Interviewer: The target is a transposase family protein from Limosilactobacillus reuteri: MDNDTRTLLNLTDPHLNFPHHWLKYKTIKKVRLAQISCTLSYTPRACPNCGVINRGQILKYGFYQAKHKYGQFRAQPLMLLVKTQRFQCPDCHTTFNATSYLF

The starting minibinder is: GNPLFFQFANLRRFLKNPEDDEILELMTLAFMAKVLRGMSPEQAARKVERNFVRDTGESPRFIRDFMRELLREYRRHPDLFRRRAARRLQ

Predicted structure:
């Protein structure tokens, strides 16, 4: 993504990564919107369920595709299609998703 | 508010569907953000063109033609373009 475009769209979370052709305009239910594709991933500091500190044992556990309404650029609605990294904690045997303060 | 590109007749002509003005404005503001930081207009235009061809499914010819006209229009009115862009980018 162009860095100035990232700033203009307020997509400031550094854990968001953007593939080729990340921007598409679509009409859904007669509404024209900008659809933005990205991946949300990071190395978690701890398991949010049990509190164990991550020393390398928390594993990536597939992805969850999420749709988020992300406000608008000028009058055009923005929709994020976020490929969200899932994780598995071996200590408490639960799963959790990556999160972002943007949505 | 009025999109920056829309304030210039030669750039308005690239708008085929009134609902699609946002990509033209994104390209215009990305170009001006680079120019206002001191990048040459020619380098800024090439960088925005390459990035939007990579990032969108829009025709490379359409993007190139718009960026060529944007560069030409900037050269006709550089002070006016800079003042209006600075207000939009604050």
């Amino acid at each position: 993504m162009d860095n100035d475009t990232r700033t203009l769209l307020n997509l400031t979370d550094p854990h968001l990564n953007f593939p080729h052709h990340w921007l598409k305009y679509k009409t859904i239910k007669k509404v024209r919107l900008a659809q933005i594709s990205c991946t949300l991933s990071y190395t978690p500091r701890a398991c949010p369920n049990c509190g164990v500190i991550n020393r390398g044992q928390i594993l990536k556990y597939g992805f969850y595709q999420a749709k988020h309404k992300y406000g608008q650029f000028r009058a055009q609605p923005l929709m994020l299609l976020v490929k969200t990294q899932r994780f598995q904690c071996p200590d408490c045997h639960t799963t959790f998703n990556a999160t972002s303060y943007l949505f | 508010g009025n999109p920056l590109f829309f304030q210039f007749a030669n750039l308005r002509r690239f708008l085929k569907n009134p609902e699609d003005d946002e990509i033209l404005e994104l390209m215009t503001l990305a170009f001006m953000a680079k120019v206002l930081r001191g990048m040459s207009p020619e380098q800024a235009a090439r960088k925005v063109e390459r990035n939007f061809v990579r990032d969108t499914g829009e025709s490379p010819r359409f993007i190139r033609d718009f960026m060529r006209e944007l560069l030409r229009e900037y050269r006709r009115h550089p002070d006016l373009f800079r003042r209006r862009a600075a207000r939009r980018l604050q």

Designer: Every structure and binding effect discussed here is computed, not measured.

Interviewer: If the starting binder acquires p.Glu22Gln + p.Leu29Gln, which way does binding move?

Designer: Downward, the prediction says. In binder helix 2, Gln22 trades a salt bridge with target Arg74 for hydrogen bonds to target Phe73 and Gln76. Gln29 still meets target Leu8, but is polar. Either change could be responsible.

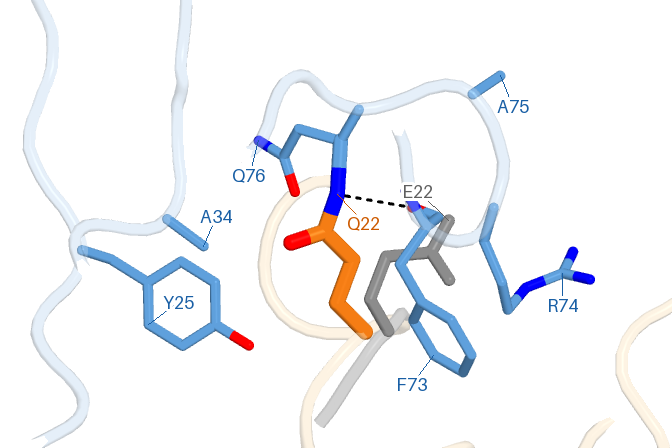
p.Glu22Gln near target Phe73, Arg74 and Gln76, with the old side chain gray, the new orange and target residues blue. Only one of the repeated predictions is pictured each time, with dashes for its possible hydrogen bonds; the text follows the consensus of the predictions, so the two can differ.

Interviewer: Would p.Arg37Tyr + p.Phe52Met bind any differently from the start?

Designer: Yes, far more weakly, by prediction. Tyrosine lacks the charge that pairs binder Arg37 with target Asp4, while binder Phe52 only grazes target Thr5. The new complex cannot be placed reliably, so blaming the charge is an inference.

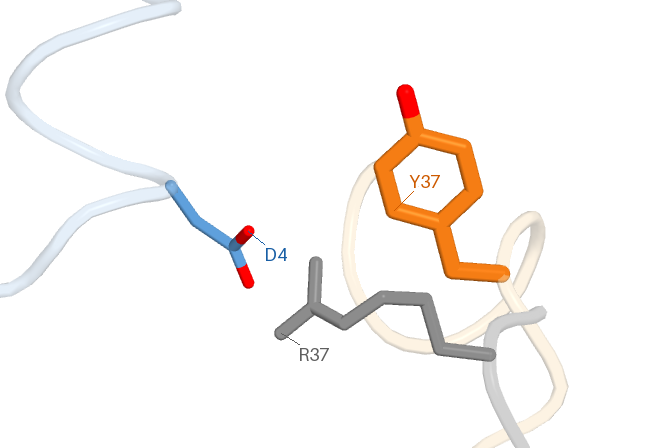
p.Arg37Tyr beside target Asp4.

Interviewer: Is p.Lys34Arg + p.Phe52Asn a better binder than the start?

Designer: No, it is predicted to be much poorer, with no dependable binding position. Binder Lys34 bridges target Asp2 and Asp4, and arginine keeps the charge in a different shape. Losing Phe52 might instead disturb the binder's own packing.

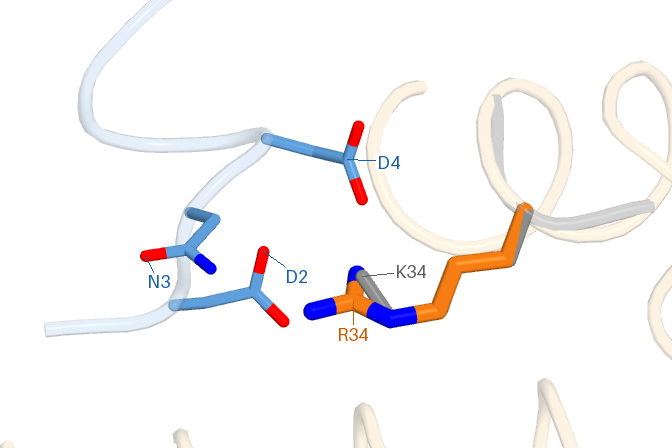
p.Lys34Arg, overlaid on the earlier pose, near target Asp2 and Asp4.

Interviewer: With p.Glu22Pro + p.Ile23Leu as the only difference, does binding stay the same?

Designer: No, predicted binding rises greatly, making this the best design so far. Binder Pro22 keeps only the contact with target Gln76, and Leu23 rests against target Tyr25 without isoleucine's backbone hydrogen bond. Binder Glu25 takes over from Asp21 and Glu22 in pairing with target Arg74. Proline may steady the start of helix 2, and leucine suits helices better than isoleucine, but neither is isolated here.

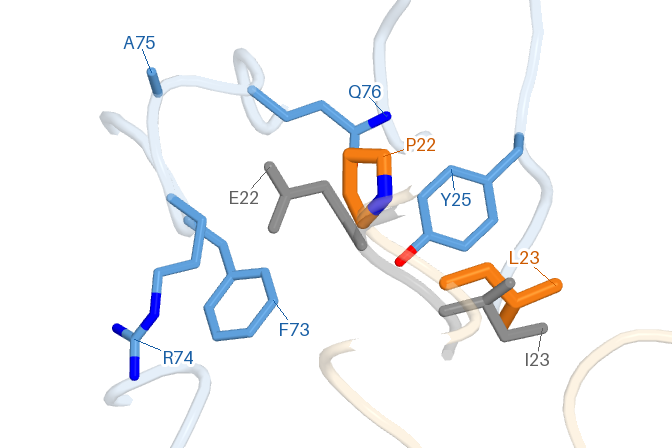
p.Glu22Pro + p.Ile23Leu near target Tyr25, Arg74 and Gln76.

Interviewer: Carrying those forward, is p.Arg37Ser + p.Asp55Glu a gain or a loss?

Designer: A large predicted loss, without a trustworthy complex. Serine cannot form binder Arg37's salt bridge with target Asp4. Binder Asp55 bonds backbone to backbone with target Trp22 and Leu23, where a longer side chain may fit poorly.

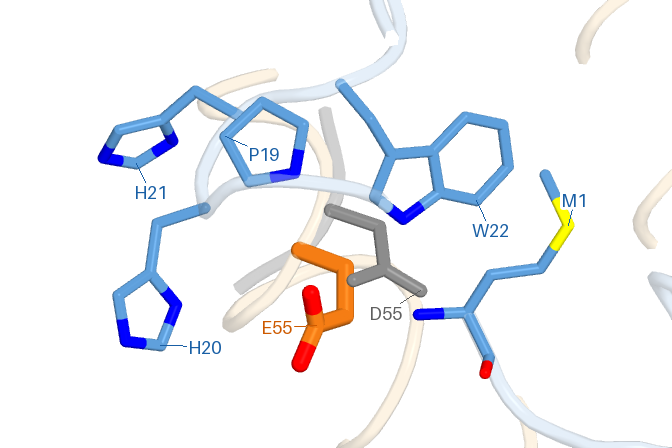
p.Asp55Glu near target His21 and Trp22.

Interviewer: Suppose the best design so far takes p.Leu23Ile + p.Leu29Met. Where does binding go?

Designer: Sharply down, as modelled. Binder Ile23 regains its backbone hydrogen bond to target Tyr25, while Met29 keeps target Leu8 but loses the contact Leu29 now has with target Phe73. Hydrophobic fit may matter more than that bond.

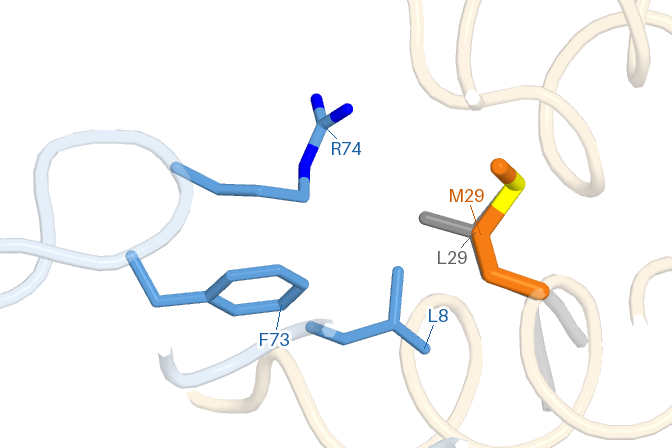
p.Leu29Met near target Leu8 and Phe73.

Interviewer: Would p.Asn2Arg + p.Gly57Asp make it bind differently?

Designer: Yes, more strongly in the prediction, so both mutations are kept. Binder position 2 has no lasting target contact either way. Loop residue Gly57 only brushes target His21, whereas Asp57 hydrogen-bonds to it and forms a salt bridge with target Lys24, making it the likelier contributor.

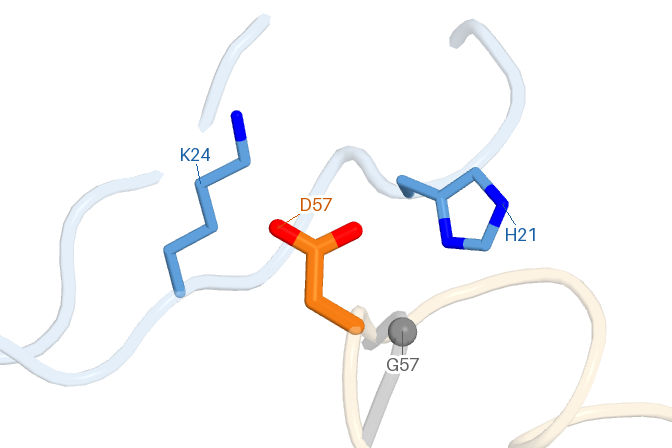
p.Gly57Asp beside target His21 and Lys24.

Interviewer: Does p.Ala9Pro + p.Arg88Ala improve on that new best?

Designer: No, they are predicted to be on par, and neither mutation is kept. Binder position 9 stays off the interface. Ala88 retains Arg88's backbone hydrogen bond to target Arg74 and removes a like charge, while binder Asp57 loses its hydrogen bond to target His21.

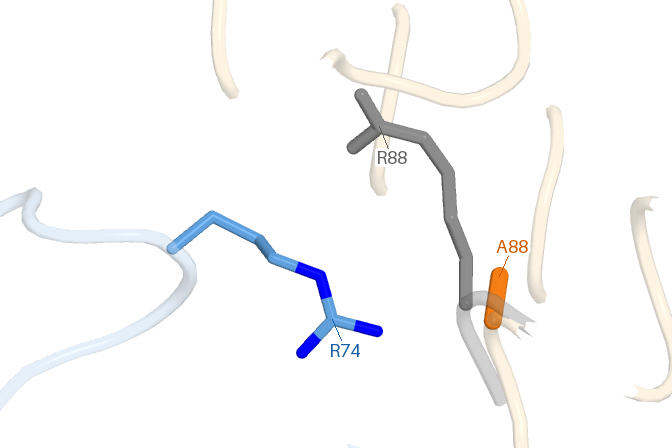
p.Arg88Ala beside target Arg74.

Interviewer: If only p.Pro22Glu + p.Leu23Ile is applied, does binding hold?

Designer: No, computed binding falls steeply. Both restored starting residues lie against target Tyr25, and Glu22 also reaches target Phe73, but binder Leu29 loses Phe73. Helix 2 may sit less favorably despite the added contacts.

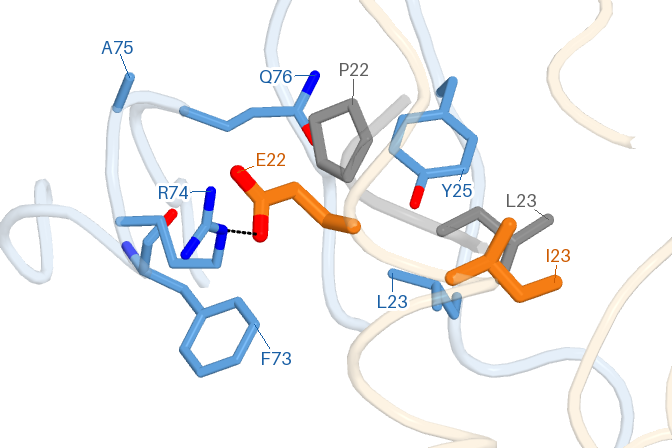
p.Pro22Glu + p.Leu23Ile near target Tyr25, Phe73 and Gln76.

Interviewer: Is p.Lys34Val + p.Arg88Tyr a gain or a loss?

Designer: A heavy predicted loss, and the binder's placement is uncertain. Valine cannot replace Lys34's salt bridges to target Asp2 and Asp4. That seems the likelier cause, since binder position 88 tolerates alanine, though tyrosine is much bulkier.

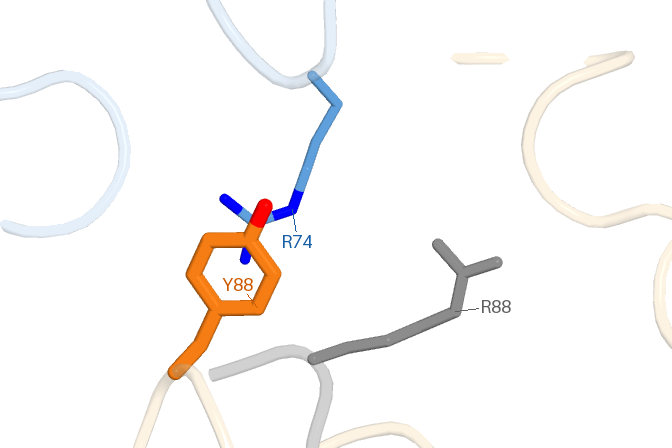
p.Arg88Tyr, overlaid on the earlier pose, beside target Arg74.

Interviewer: Which way would p.Glu25His + p.Val53Asp move binding?

Designer: Far downward, by prediction. Binder His25 gives up Glu25's contact with target Arg74. Binder position 53 skims target His21 either way, but a charge there could unsettle helix 3 or nearby Asp57, which loses its hydrogen bond to that histidine.

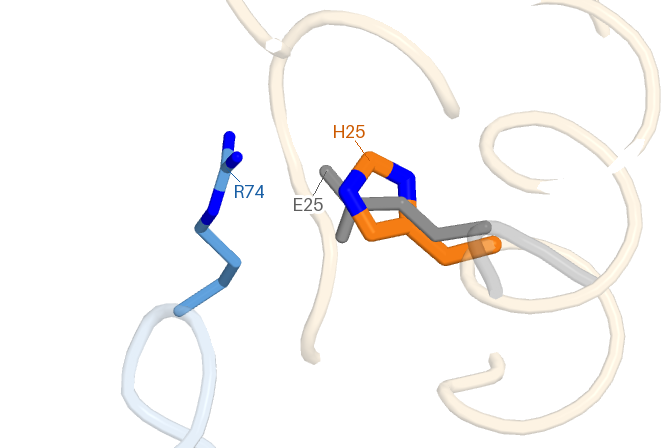
p.Glu25His beside target Arg74.

Interviewer: Would p.Glu25Val + p.Leu29Lys change how it binds?

Designer: Yes, it is expected to bind much more weakly, and no reliable complex emerges. Lysine puts a charge where binder Leu29 meets the hydrophobic target Leu8 and Phe73, and valine removes an acid beside target Arg74. Both plausibly hurt.

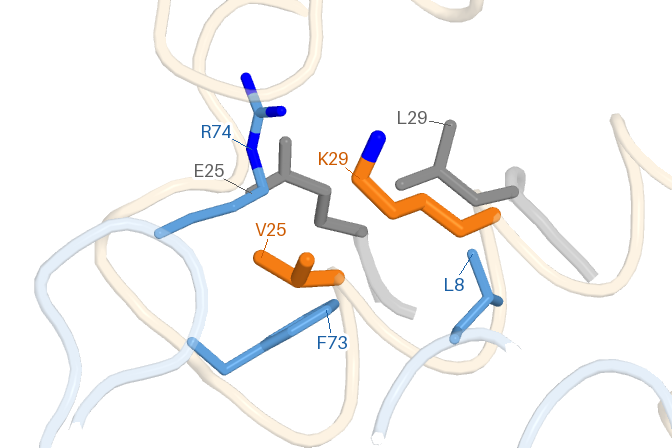
p.Glu25Val + p.Leu29Lys near target Leu8, Phe73 and Arg74.

Interviewer: Is p.Arg37Lys + p.Asp55Gln better than the best design so far?

Designer: No, far poorer, as computed. Binder Lys37 preserves the salt bridge to target Asp4, but Gln55 loses the backbone pairing with target Leu23. Binder Arg54 also loses its backbone bond to target His21, and Asp57 its bridge to target Lys24, which points toward position 55.

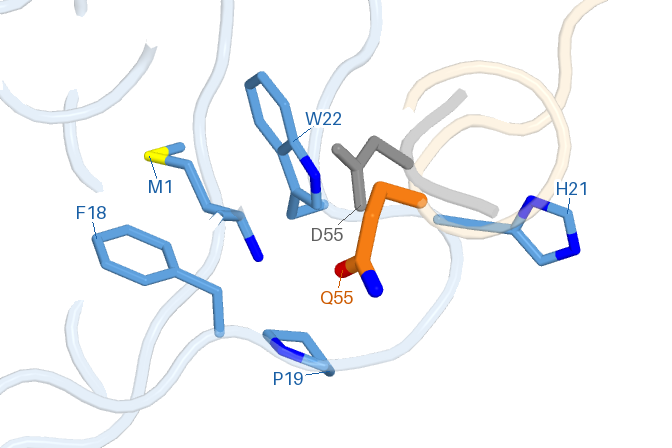
p.Asp55Gln near target Met1, His21 and Trp22.

Interviewer: Would binding be unchanged with just p.Leu23Ile + p.Asp57Gly?

Designer: No, predicted binding drops greatly. Glycine forfeits the hydrogen bond to target His21 and the salt bridge to target Lys24. Binder Ile23 touches target Leu23 as well as Tyr25, yet may share the blame, given its earlier showings.

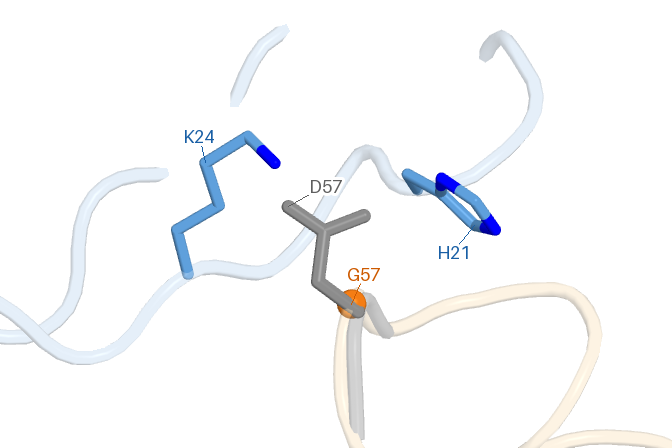
p.Asp57Gly beside target His21 and Lys24.

Interviewer: Does p.Ala30Gly + p.Asp55Asn count as a gain or a loss?

Designer: A large modelled loss, which the contacts do not readily explain. Binder Asn55 keeps aspartate's interactions, and position 30 hardly meets the target, although binder Ala33 and Arg54 lose some packing. Glycine might loosen helix 2, or Asp55's charge might matter.

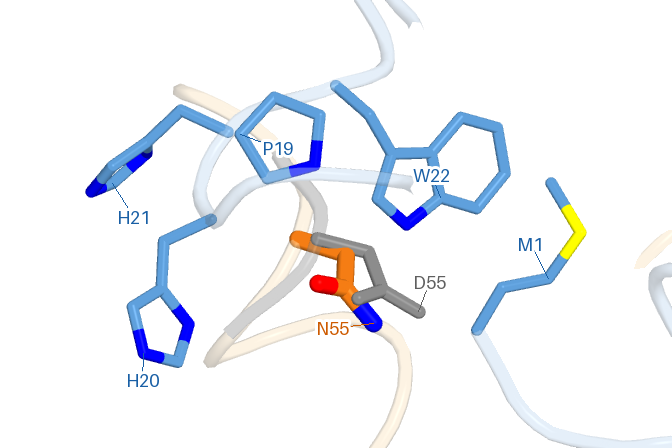
p.Asp55Asn near target His20, His21 and Trp22.

Interviewer: If it acquires p.Leu23Ile + p.Leu26Tyr, where does binding head?

Designer: Steeply downward, in the prediction. Binder Leu26 nestles against target Leu8, Leu9 and Phe73, whereas Tyr26 exchanges Leu8 for target Leu23. The larger, more polar ring may fit badly, but binder Ile23, still against target Tyr25, clouds the cause.

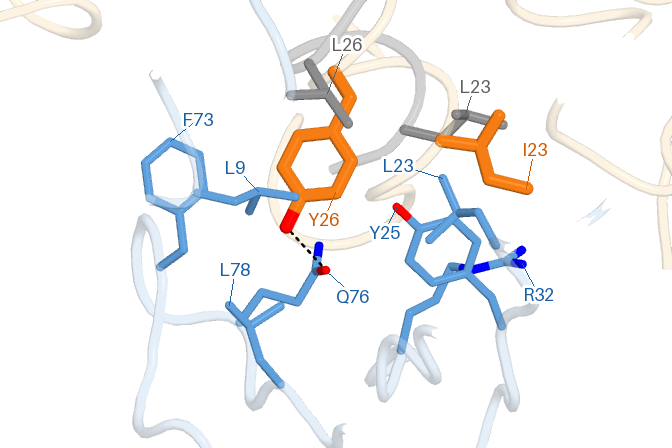
p.Leu23Ile + p.Leu26Tyr near target Leu9, Leu23, Tyr25 and Phe73.

Interviewer: Would p.Asn51Asp + p.Arg88Phe bind any differently?

Designer: Essentially no differently, by prediction, so neither is kept. Binder Asp51 brings a like charge near target Asp2, perhaps offset by a new bridge from binder Lys47 to that residue. Phe88 leans on target Arg74 in place of a backbone hydrogen bond.

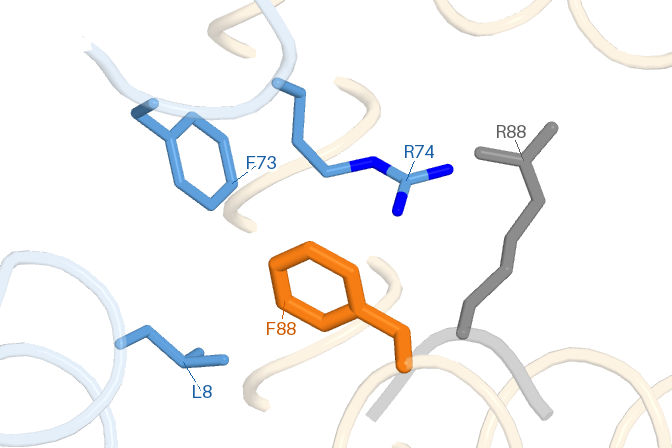
p.Arg88Phe near target Leu8, Phe73 and Arg74.

Interviewer: Is the p.Pro22Glu + p.Arg88Ala version a better binder?

Designer: No, predicted binding is level, and the best design so far stands. Binder Glu22 forms a salt bridge with target Arg74, while Ala88 leaves the interface. Glu22 is tolerated here alongside binder Leu23, suggesting that leucine matters more than proline in their joint gain.

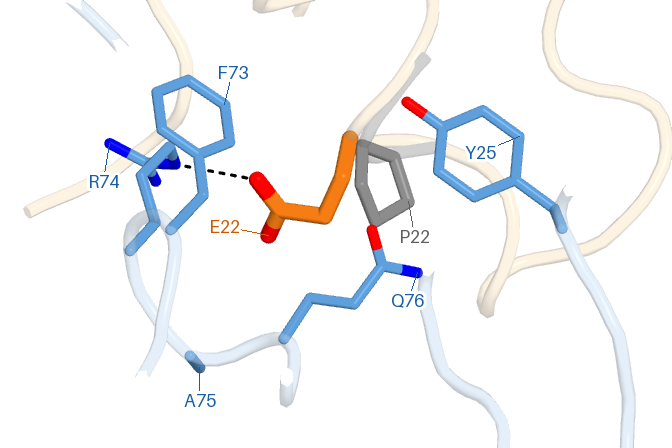
p.Pro22Glu near target Arg74 and Gln76.

Interviewer: Which design is best overall?

Designer: The one carrying p.Asn2Arg + p.Glu22Pro + p.Ile23Leu + p.Gly57Asp. It has a confidently modelled interface and is predicted to bind far better than the start: GRPLFFQFANLRRFLKNPEDDPLLELMTLAFMAKVLRGMSPEQAARKVERNFVRDTDESPRFIRDFMRELLREYRRHPDLFRRRAARRLQ

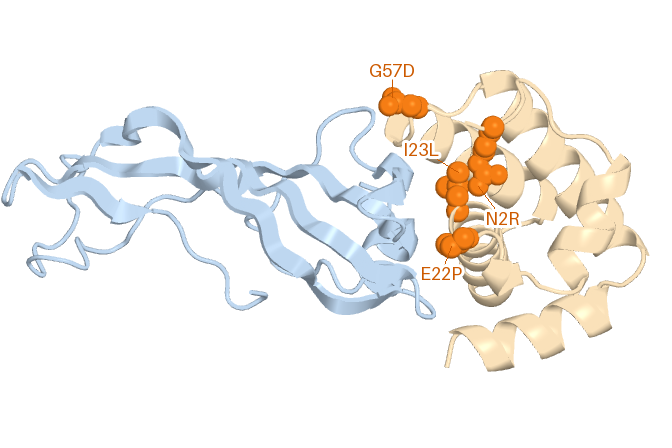
The final complex, with the target pale blue, the binder pale orange and side chains differing from the start as orange spheres.

Interviewer: What does this target want from a binder?

Designer: The predictions favor leucines on binder helix 2: position 23 against target Tyr25, and 26 and 29 against the hydrophobic patch around target Leu8 and Phe73. They favor positive binder Lys34 and Arg37 facing the target's acidic Asp2 and Asp4, and binder Glu25 beside target Arg74. Along target His21 to Lys24, they favor short acids, with binder Asp55 pairing backbones and Asp57 reaching the lysine.

Binder positions 22, 51 and 88 look more forgiving. The predictions argue against isoleucine at 23, tyrosine at 26, polar residues at 29, uncharged residues at 34 or 37, and replacing Phe52 or Asp55. Because the mutations come in pairs, each of these preferences remains an inference.